# Two Helices Against a Nuclear Transport Factor 2 Family Protein

The target is a nuclear transport factor 2 family protein from Nocardia.

Target sequence: MRFSKTPAIAMLALIALITASCARNNADGAPQLSDHDQIAALVPRLGTALDERNIDQLRVICTDDITVETPGGRSVGHDAVIAQANRIHTSGQQTQHVLTDIVVDLQRDRAEVRANSTATFVLANSSTTPATPLFRVGEIYRFRAARTDHGWRLSRVASTPVWGEGTLPPTITRR

Starting binder, 63 residues: NELAEKVYDAAFKYKEDNIAPKADNAKTEKEKKEVTQEFIRRMFFVSYLNKLLDELEEKEKKQ

In silico complex, binder last:
């Protein structure tokens, strides 16, 4: 009658099989991105969100206390940054950001990131599909990234214009 | 950084008061080019000044 009370031996064998794998990260499933690759991916995701006017993506790309300093404006916090992005990226204007030369300097839970950007502004009107470029600007972007409970996110975005050509759109010259 | 904020505020006020009206009124290609280059120069300077101010602040924190 007491034989059913000794299942503990089978449990110990299962535990021994599990403990050997915690240090290695090989794929039991999908490949995992490194910290470097996760951080670097934030840069084109930012550009895509702006160009496709999917501005709410900034809530998952950026930290809650994100700061942004660009020629178009200075903003702090998610709500202010989204409002600024919506002012610049209006429905009457199309942008294309090309972001390259991404360099990540990773230090544990923080990173400094730089990239080159060429942004092209196209002012579409009701009588034409995307027209010729109105304004182009080349910038150096500098970011900070931080590890959060939800992954890596941008905590600072700053840009320095290096060159520009064409006609300044009102969305850049005014708040 | 209070100084950096004041520098940006002054630059954005200049942009709105001076550069925006010039951009609105530029008719010739020469005028458009001049306003665009003035904008680029101003924002380049402000951005690099603030970068230097941030670097100075970080250096003082590490003392």

Structures and outcomes alike are computed, not measured: each effect comes from comparing how a structure prediction model scores the interfaces.

## The target's C-terminal tail and the W163–G164 strand

The first step makes one substitution in helix 1 of the binder, D9E. This binder is predicted to bind the target just like the running best, which is still the starting design, so D9 stays. D9 has no steady partner on the target, whereas the longer E9 forms a salt bridge with the target's R175. The binder's E16 already pairs with that arginine, so a second acid probably adds little.

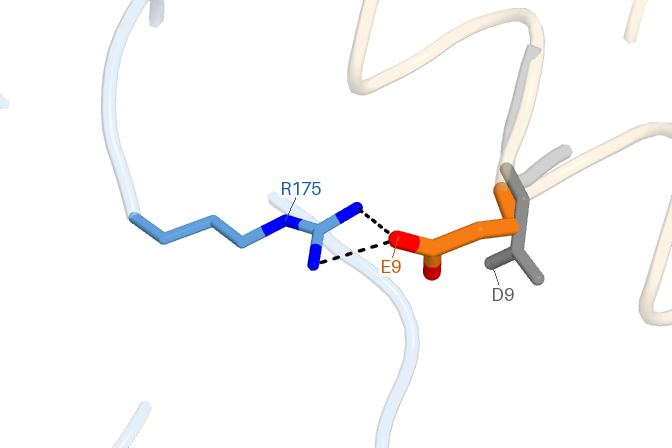
D9E beside target residue R175, with the old side chain in gray, the new one in orange and the target in blue. Here and below, any dashes link polar atoms that lie close in one sampled model; the text counts only contacts that most of the models share.

The next step joins A20Y in helix 1 to I40S in helix 2. With A20Y + I40S, the binder may well bind the target far less avidly, by this prediction, and neither substitution is kept. In the running best, A20 packs against the target's T173 and R174, and I40 against W163 and G164. The model places neither replacement dependably. A bulky ring in place of a methyl group, and a small polar group in place of a greasy one, are both plausible causes, but the pair cannot separate them.

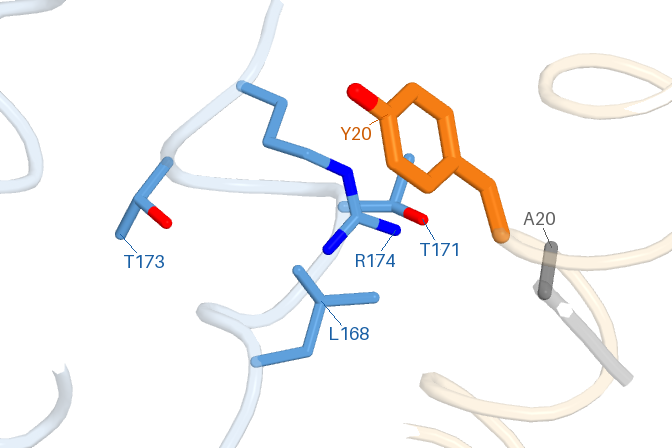
A20Y, from the second step, near target residues L168, T171, T173 and R174.

E16D + F44Y changes one residue in each helix. Owing to this pair, the complex is expected to stay intact as before, and the running best does not change. E16 makes a salt bridge to the target's R175, packs against it and hydrogen-bonds to its backbone; the shorter D16 keeps only the salt bridge. F44 packs on T160 and P161 of the target, and Y44 keeps T160 alone. Charge at one position and an aromatic ring at the other both survive, which may be why so little changes.

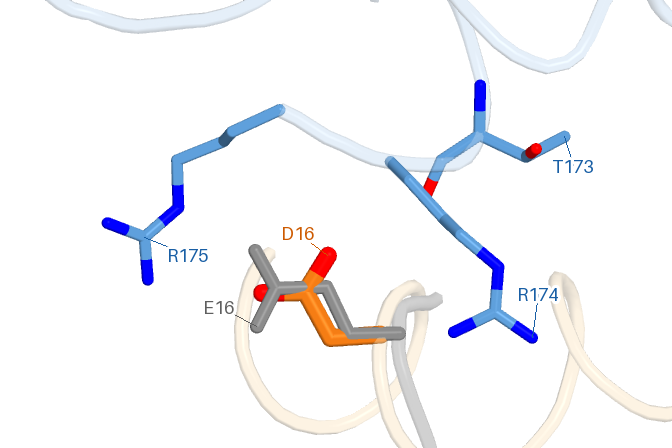
E16D near target residues T173, R174 and R175.

K15Y replaces a lysine in the middle of helix 1. In the binder, this substitution is predicted to weaken binding to the target, and K15 is retained. The lysine hydrogen-bonds to the backbone of the target's P71 and I172 and packs on T173; Y15 keeps only the packing. Around it, the binder's Y8 gains contact with G73 and D9 pairs with R175, but F39 loses P71 and A20 loses T173. The bulk of the ring possibly disturbs its neighbors more than the new contacts repay.

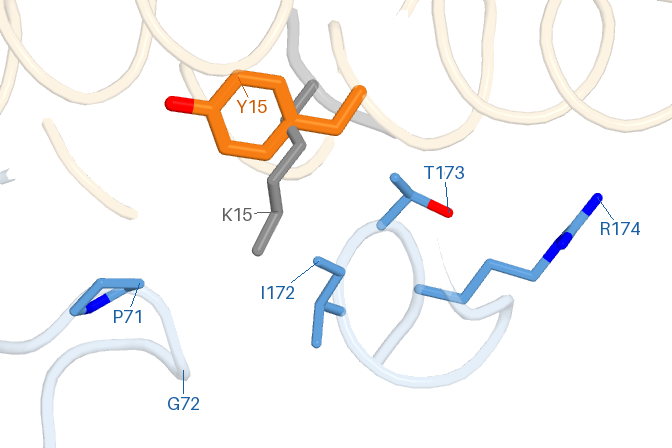
K15Y near target residues P71, G72, I172, T173 and R174.

Q37M + I40W alters two positions in helix 2. This binder is predicted to bind the target much more loosely, so both original residues stay. Q37 hydrogen-bonds to the backbone of the target's G164, and I40 packs on W163 and G164 next to it. Neither new side chain settles into a reliable position in the model. Methionine cannot replace glutamine's side-chain hydrogen bond and tryptophan is much larger than isoleucine, so either change could be to blame.

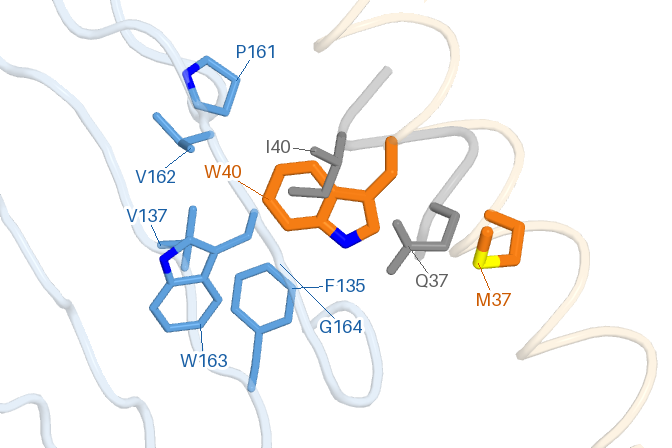
Q37M + I40W near target residues F135, V137, P161, V162, W163 and G164.

A20Q returns to the alanine of helix 1, this time alone. With A20Q, the binder may well bind the target less avidly, the prediction suggests, and the running best keeps its alanine. Q20 still packs on the target's T173 and R174 and even gains a hydrogen bond to T173. Elsewhere, the binder's E5 loses its salt bridge with R74, and E16 its hydrogen bond to the backbone of R175. The longer side chain is probably harder to fit here, and one added hydrogen bond does not make up for it.

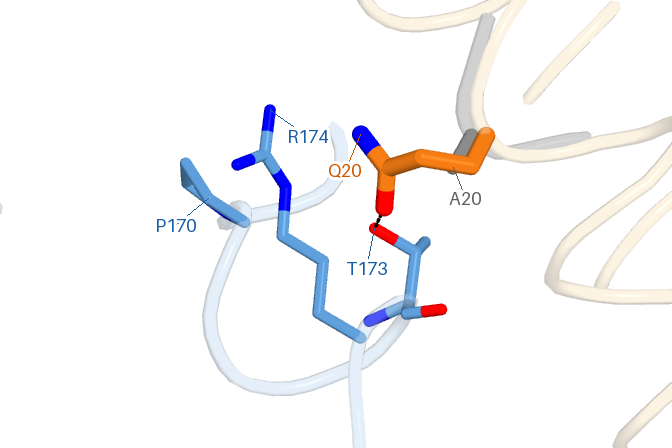
A20Q near target residues P170, T173 and R174.

## The R74 edge and the P71–I172 surface

E5L removes an acid near the start of helix 1. Owing to E5L, the complex is expected to stay as it was, and E5 remains in the running best. E5 packs on the target's R74 and forms a salt bridge with it; L5 keeps the packing and gives up the bridge. The contribution of that charge pair is probably small, perhaps because contact with the arginine persists without it.

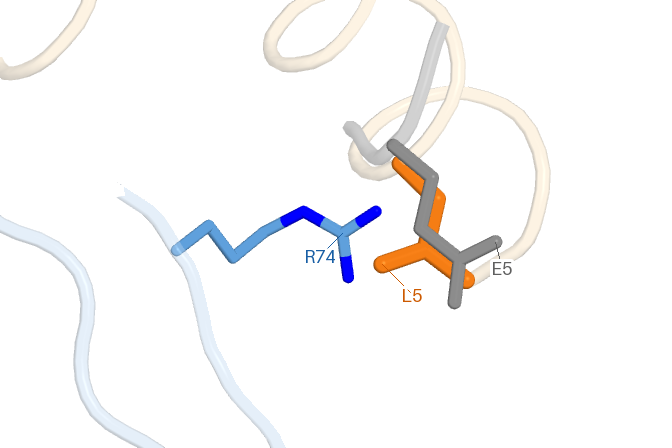
E5L beside target residue R74.

F39R puts a charged residue in the middle of helix 2. In the binder, it is predicted to weaken binding to the target severely, so F39 is kept. The phenylalanine packs on the target's P71, L168 and I172, a largely apolar patch. The model finds no dependable position for R39. Burying a positive charge against such a surface is likely costly, and arginine offers no aromatic ring in exchange.

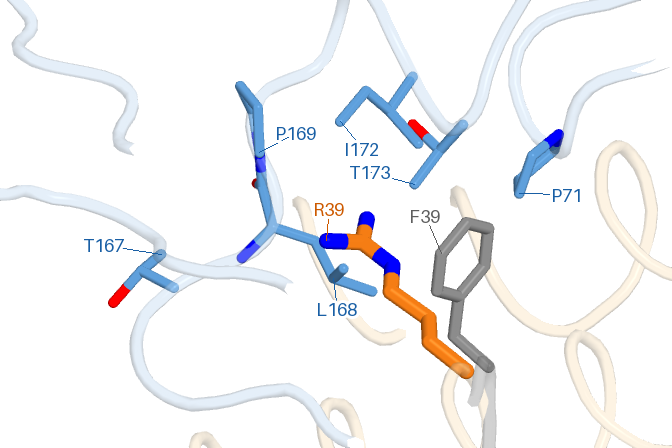
F39R, laid onto the earlier design's pose, near target residues P71, T167, L168, P169, I172 and T173.

## The S159–T160 strand and the G73 turn

S47D introduces an acid in helix 2. This binder is predicted to bind the target more loosely, and S47 stays in place. The serine hydrogen-bonds to the target's T160 and to the backbone of S159, and packs on T160. D47 keeps both contacts with T160 but loses the one to S159. Farther off, D9 gains a salt bridge with R74, while D54 loses its bridge to R156 and K51 its packing on R142. The added negative charge finds no positive partner at this spot, a likely part of the cost.

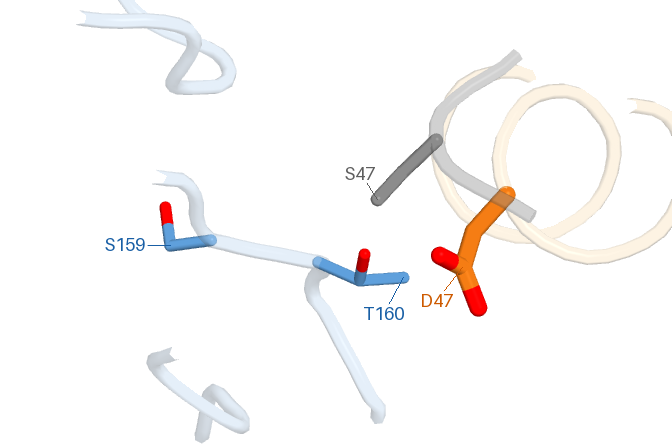
S47D near target residues S159 and T160.

F12Y adds a hydroxyl to an aromatic residue of helix 1. With F12Y, the binder may well bind the target just as before, according to the prediction, and F12 is carried on. Both rings pack on the target's G73 and R74, and Y12 also hydrogen-bonds to the backbone of T70 and G73. Meanwhile, the binder's K51 no longer packs on R142. The contacts do not settle why the extra hydrogen bonds bring no gain.

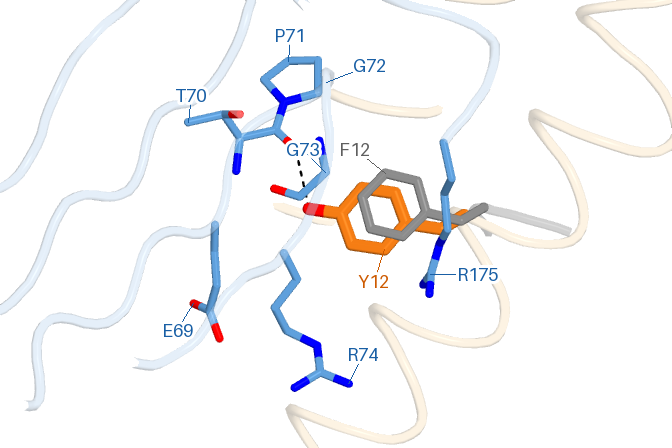
F12Y near target residues E69, T70, P71, G72, G73, R74 and R175.

F44L + Y48R strips two aromatic rings from helix 2. Owing to this pair, the complex is expected to hold just as well as before, and the running best stands. F44 packs on the target's T160 and P161, which L44 only grazes. Y48 has slight contact with T160, and R48 has no steady contact at all. Both positions lose ground without a predicted penalty, and the contacts do not explain why.

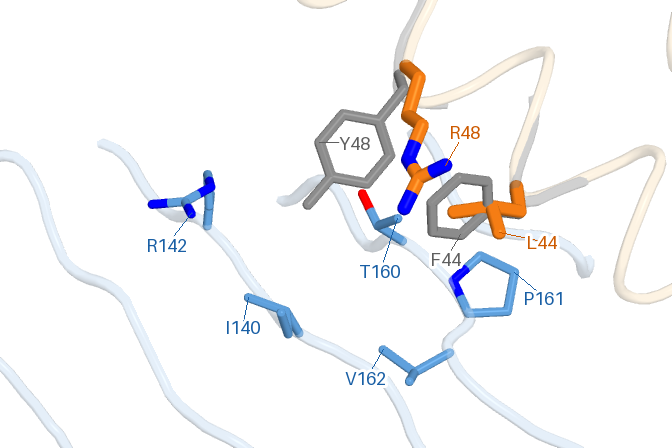
F44L + Y48R near target residues I140, R142, T160, P161 and V162.

I40S + S47T pairs two nearby positions in helix 2. Together in the binder, they are predicted to weaken binding to the target by a large margin, and neither is adopted. I40 packs on the target's W163 and G164, while S47 bonds to T160 and the backbone of S159. The model gives no trustworthy placement for either replacement. Serine cannot match isoleucine's greasy surface, which makes I40S a reasonable suspect, though this pair alone does not isolate it.

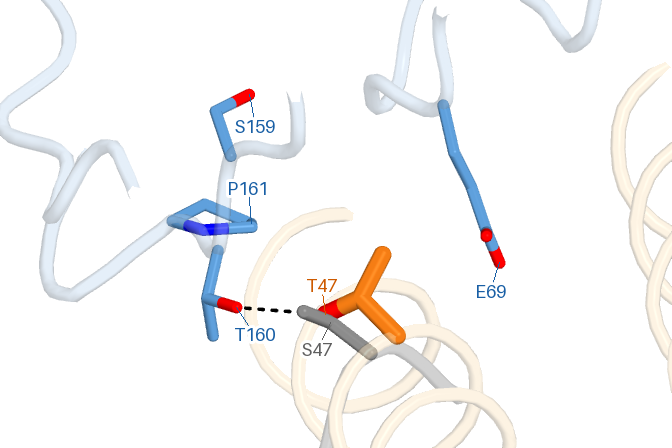
S47T, from the I40S + S47T step, near target residues E69, S159, T160 and P161.

## From R74 across to R142

E5L + A20W places two substitutions in helix 1. This binder is predicted to bind the target much more loosely, so E5 and A20 both remain. E5 contacts the target's R74, and A20 contacts T173 and R174; neither new side chain is placed with any confidence. E5L alone leaves the prediction about level, so suspicion falls on the bulky tryptophan, although an effect of the combination cannot be excluded.

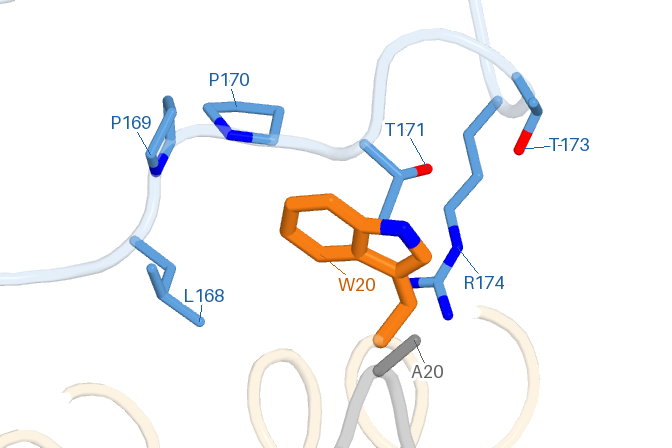
A20W near target residues L168, P169, P170, T171, T173 and R174.

S47T + K51Y works farther along helix 2. With this pair, the binder may well bind the target more avidly, by the prediction, and both substitutions enter the running best. T47 keeps its hydrogen bond to the target's T160 and packs on S159 and T160, though it gives up the bond to the backbone of S159. Y51 packs on R142 as K51 does. Nearby, D54 gains a salt bridge with R144, and E58 packs on the same arginine. Replacing a lysine that faces an arginine removes a like-charge pairing, a plausible benefit, but the two substitutions are not separated.

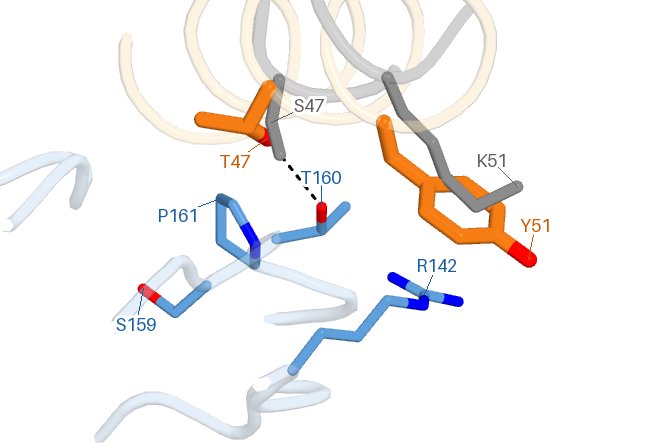
S47T + K51Y near target residues R142, S159, T160 and P161.

## From P71 to T173, and the end of helix 2

F39A trims the phenylalanine of helix 2 to a methyl group. Owing to F39A, the complex is predicted to weaken, and the running best keeps F39. A39 touches only L168 of the target, losing P71 and I172. Some neighbors gain contacts, with I40 reaching P161 and Y8 reaching G73, but E16 loses its salt bridge with R175. The lost apolar surface probably matters most.

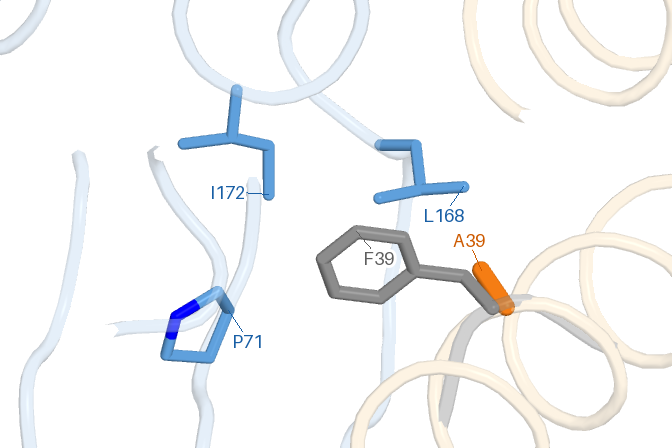
F39A near target residues P71, L168 and I172.

K15T changes the lysine of helix 1 to a small polar residue. In the binder, it is predicted to strengthen binding to the target, and it joins S47T and K51Y in the running best. T15 still packs on the target's T173 but makes neither of the lysine's backbone hydrogen bonds. Y8 now packs on T70 and G73 and bonds to the backbone of G73, while E5 loses its salt bridge with R74 and F12 its contacts with P71 and G73. Y15 also lacks those backbone bonds, so threonine's smaller size is the likelier advantage.

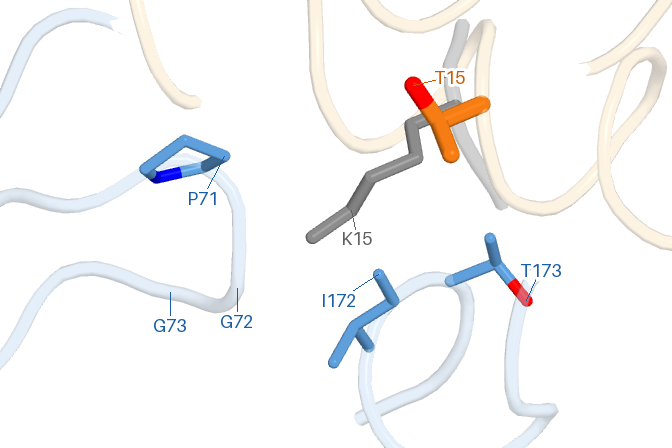
K15T near target residues P71, G72, G73, I172 and T173.

K62N lies near the end of helix 2. This binder is predicted to bind the target just like the running best, and K62 is kept. The lysine has only glancing contact with the target's Q107, and N62 has no steady contact. A side chain so loosely engaged probably has little to lose.

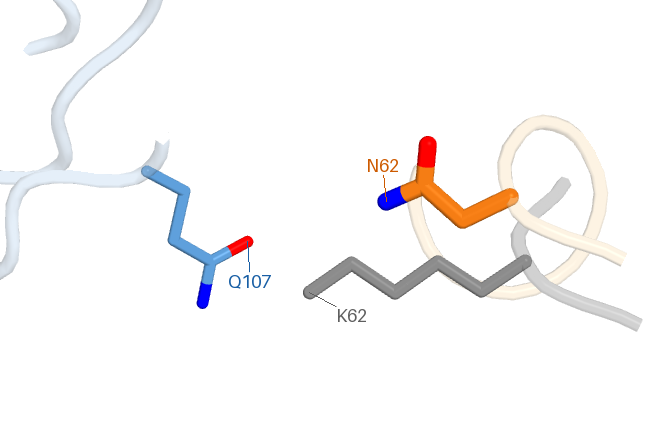
K62N beside target residue Q107.

The overall best design is therefore the starting binder with K15T, S47T and K51Y, and it is predicted to bind far better than the start.

Final binder: NELAEKVYDAAFKYTEDNIAPKADNAKTEKEKKEVTQEFIRRMFFVTYLNYLLDELEEKEKKQ

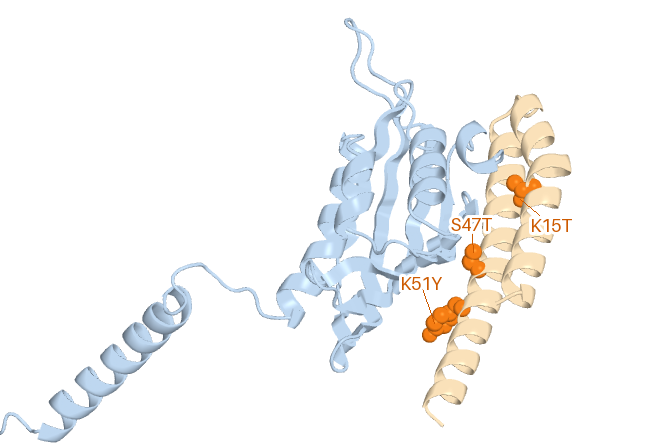
The whole final complex, with the target in pale blue, the binder in pale orange and the side chains that differ from the start as orange spheres.

## What this target wants from a binder

The predictions favor an apolar center on helix 2. F39 meets the target's P71, L168, I172 and T173 and should stay large and greasy: alanine costs affinity in the model, and arginine costs much more. I40, against P161, W163 and G164, is best left as isoleucine, since every pair that alters it fares far worse, though none isolates it. Q37 is also worth keeping for its hydrogen bond to the backbone of G164, with the same doubt. F44 is more forgiving, as tyrosine and leucine are both tolerated within pairs.

On helix 1, position 20 calls for a small residue. Glutamine alone is predicted to weaken binding, and the pairs carrying tyrosine or tryptophan do much worse. Position 15 favors threonine over lysine, and tyrosine is best avoided. Position 12 accepts phenylalanine or tyrosine.

The target's arginines invite acids, but not every salt bridge pays. D9 and E16 face R175, and D24 faces R174; at position 9 aspartate and glutamate are predicted to perform alike, and E5 can lose its charge without a clear penalty. Along helix 2, D54 and E58 pair with R144 in the final model, though neither is tested by substitution.

Near T160, position 47 suits a small, neutral residue with a hydroxyl, and an acid there is unfavorable. Tyrosine at position 51 suits R142, but its benefit is seen only together with S47T. The broad lesson is to fill the apolar center, keep the tight spots small, and judge a new polar contact by what its neighbors lose.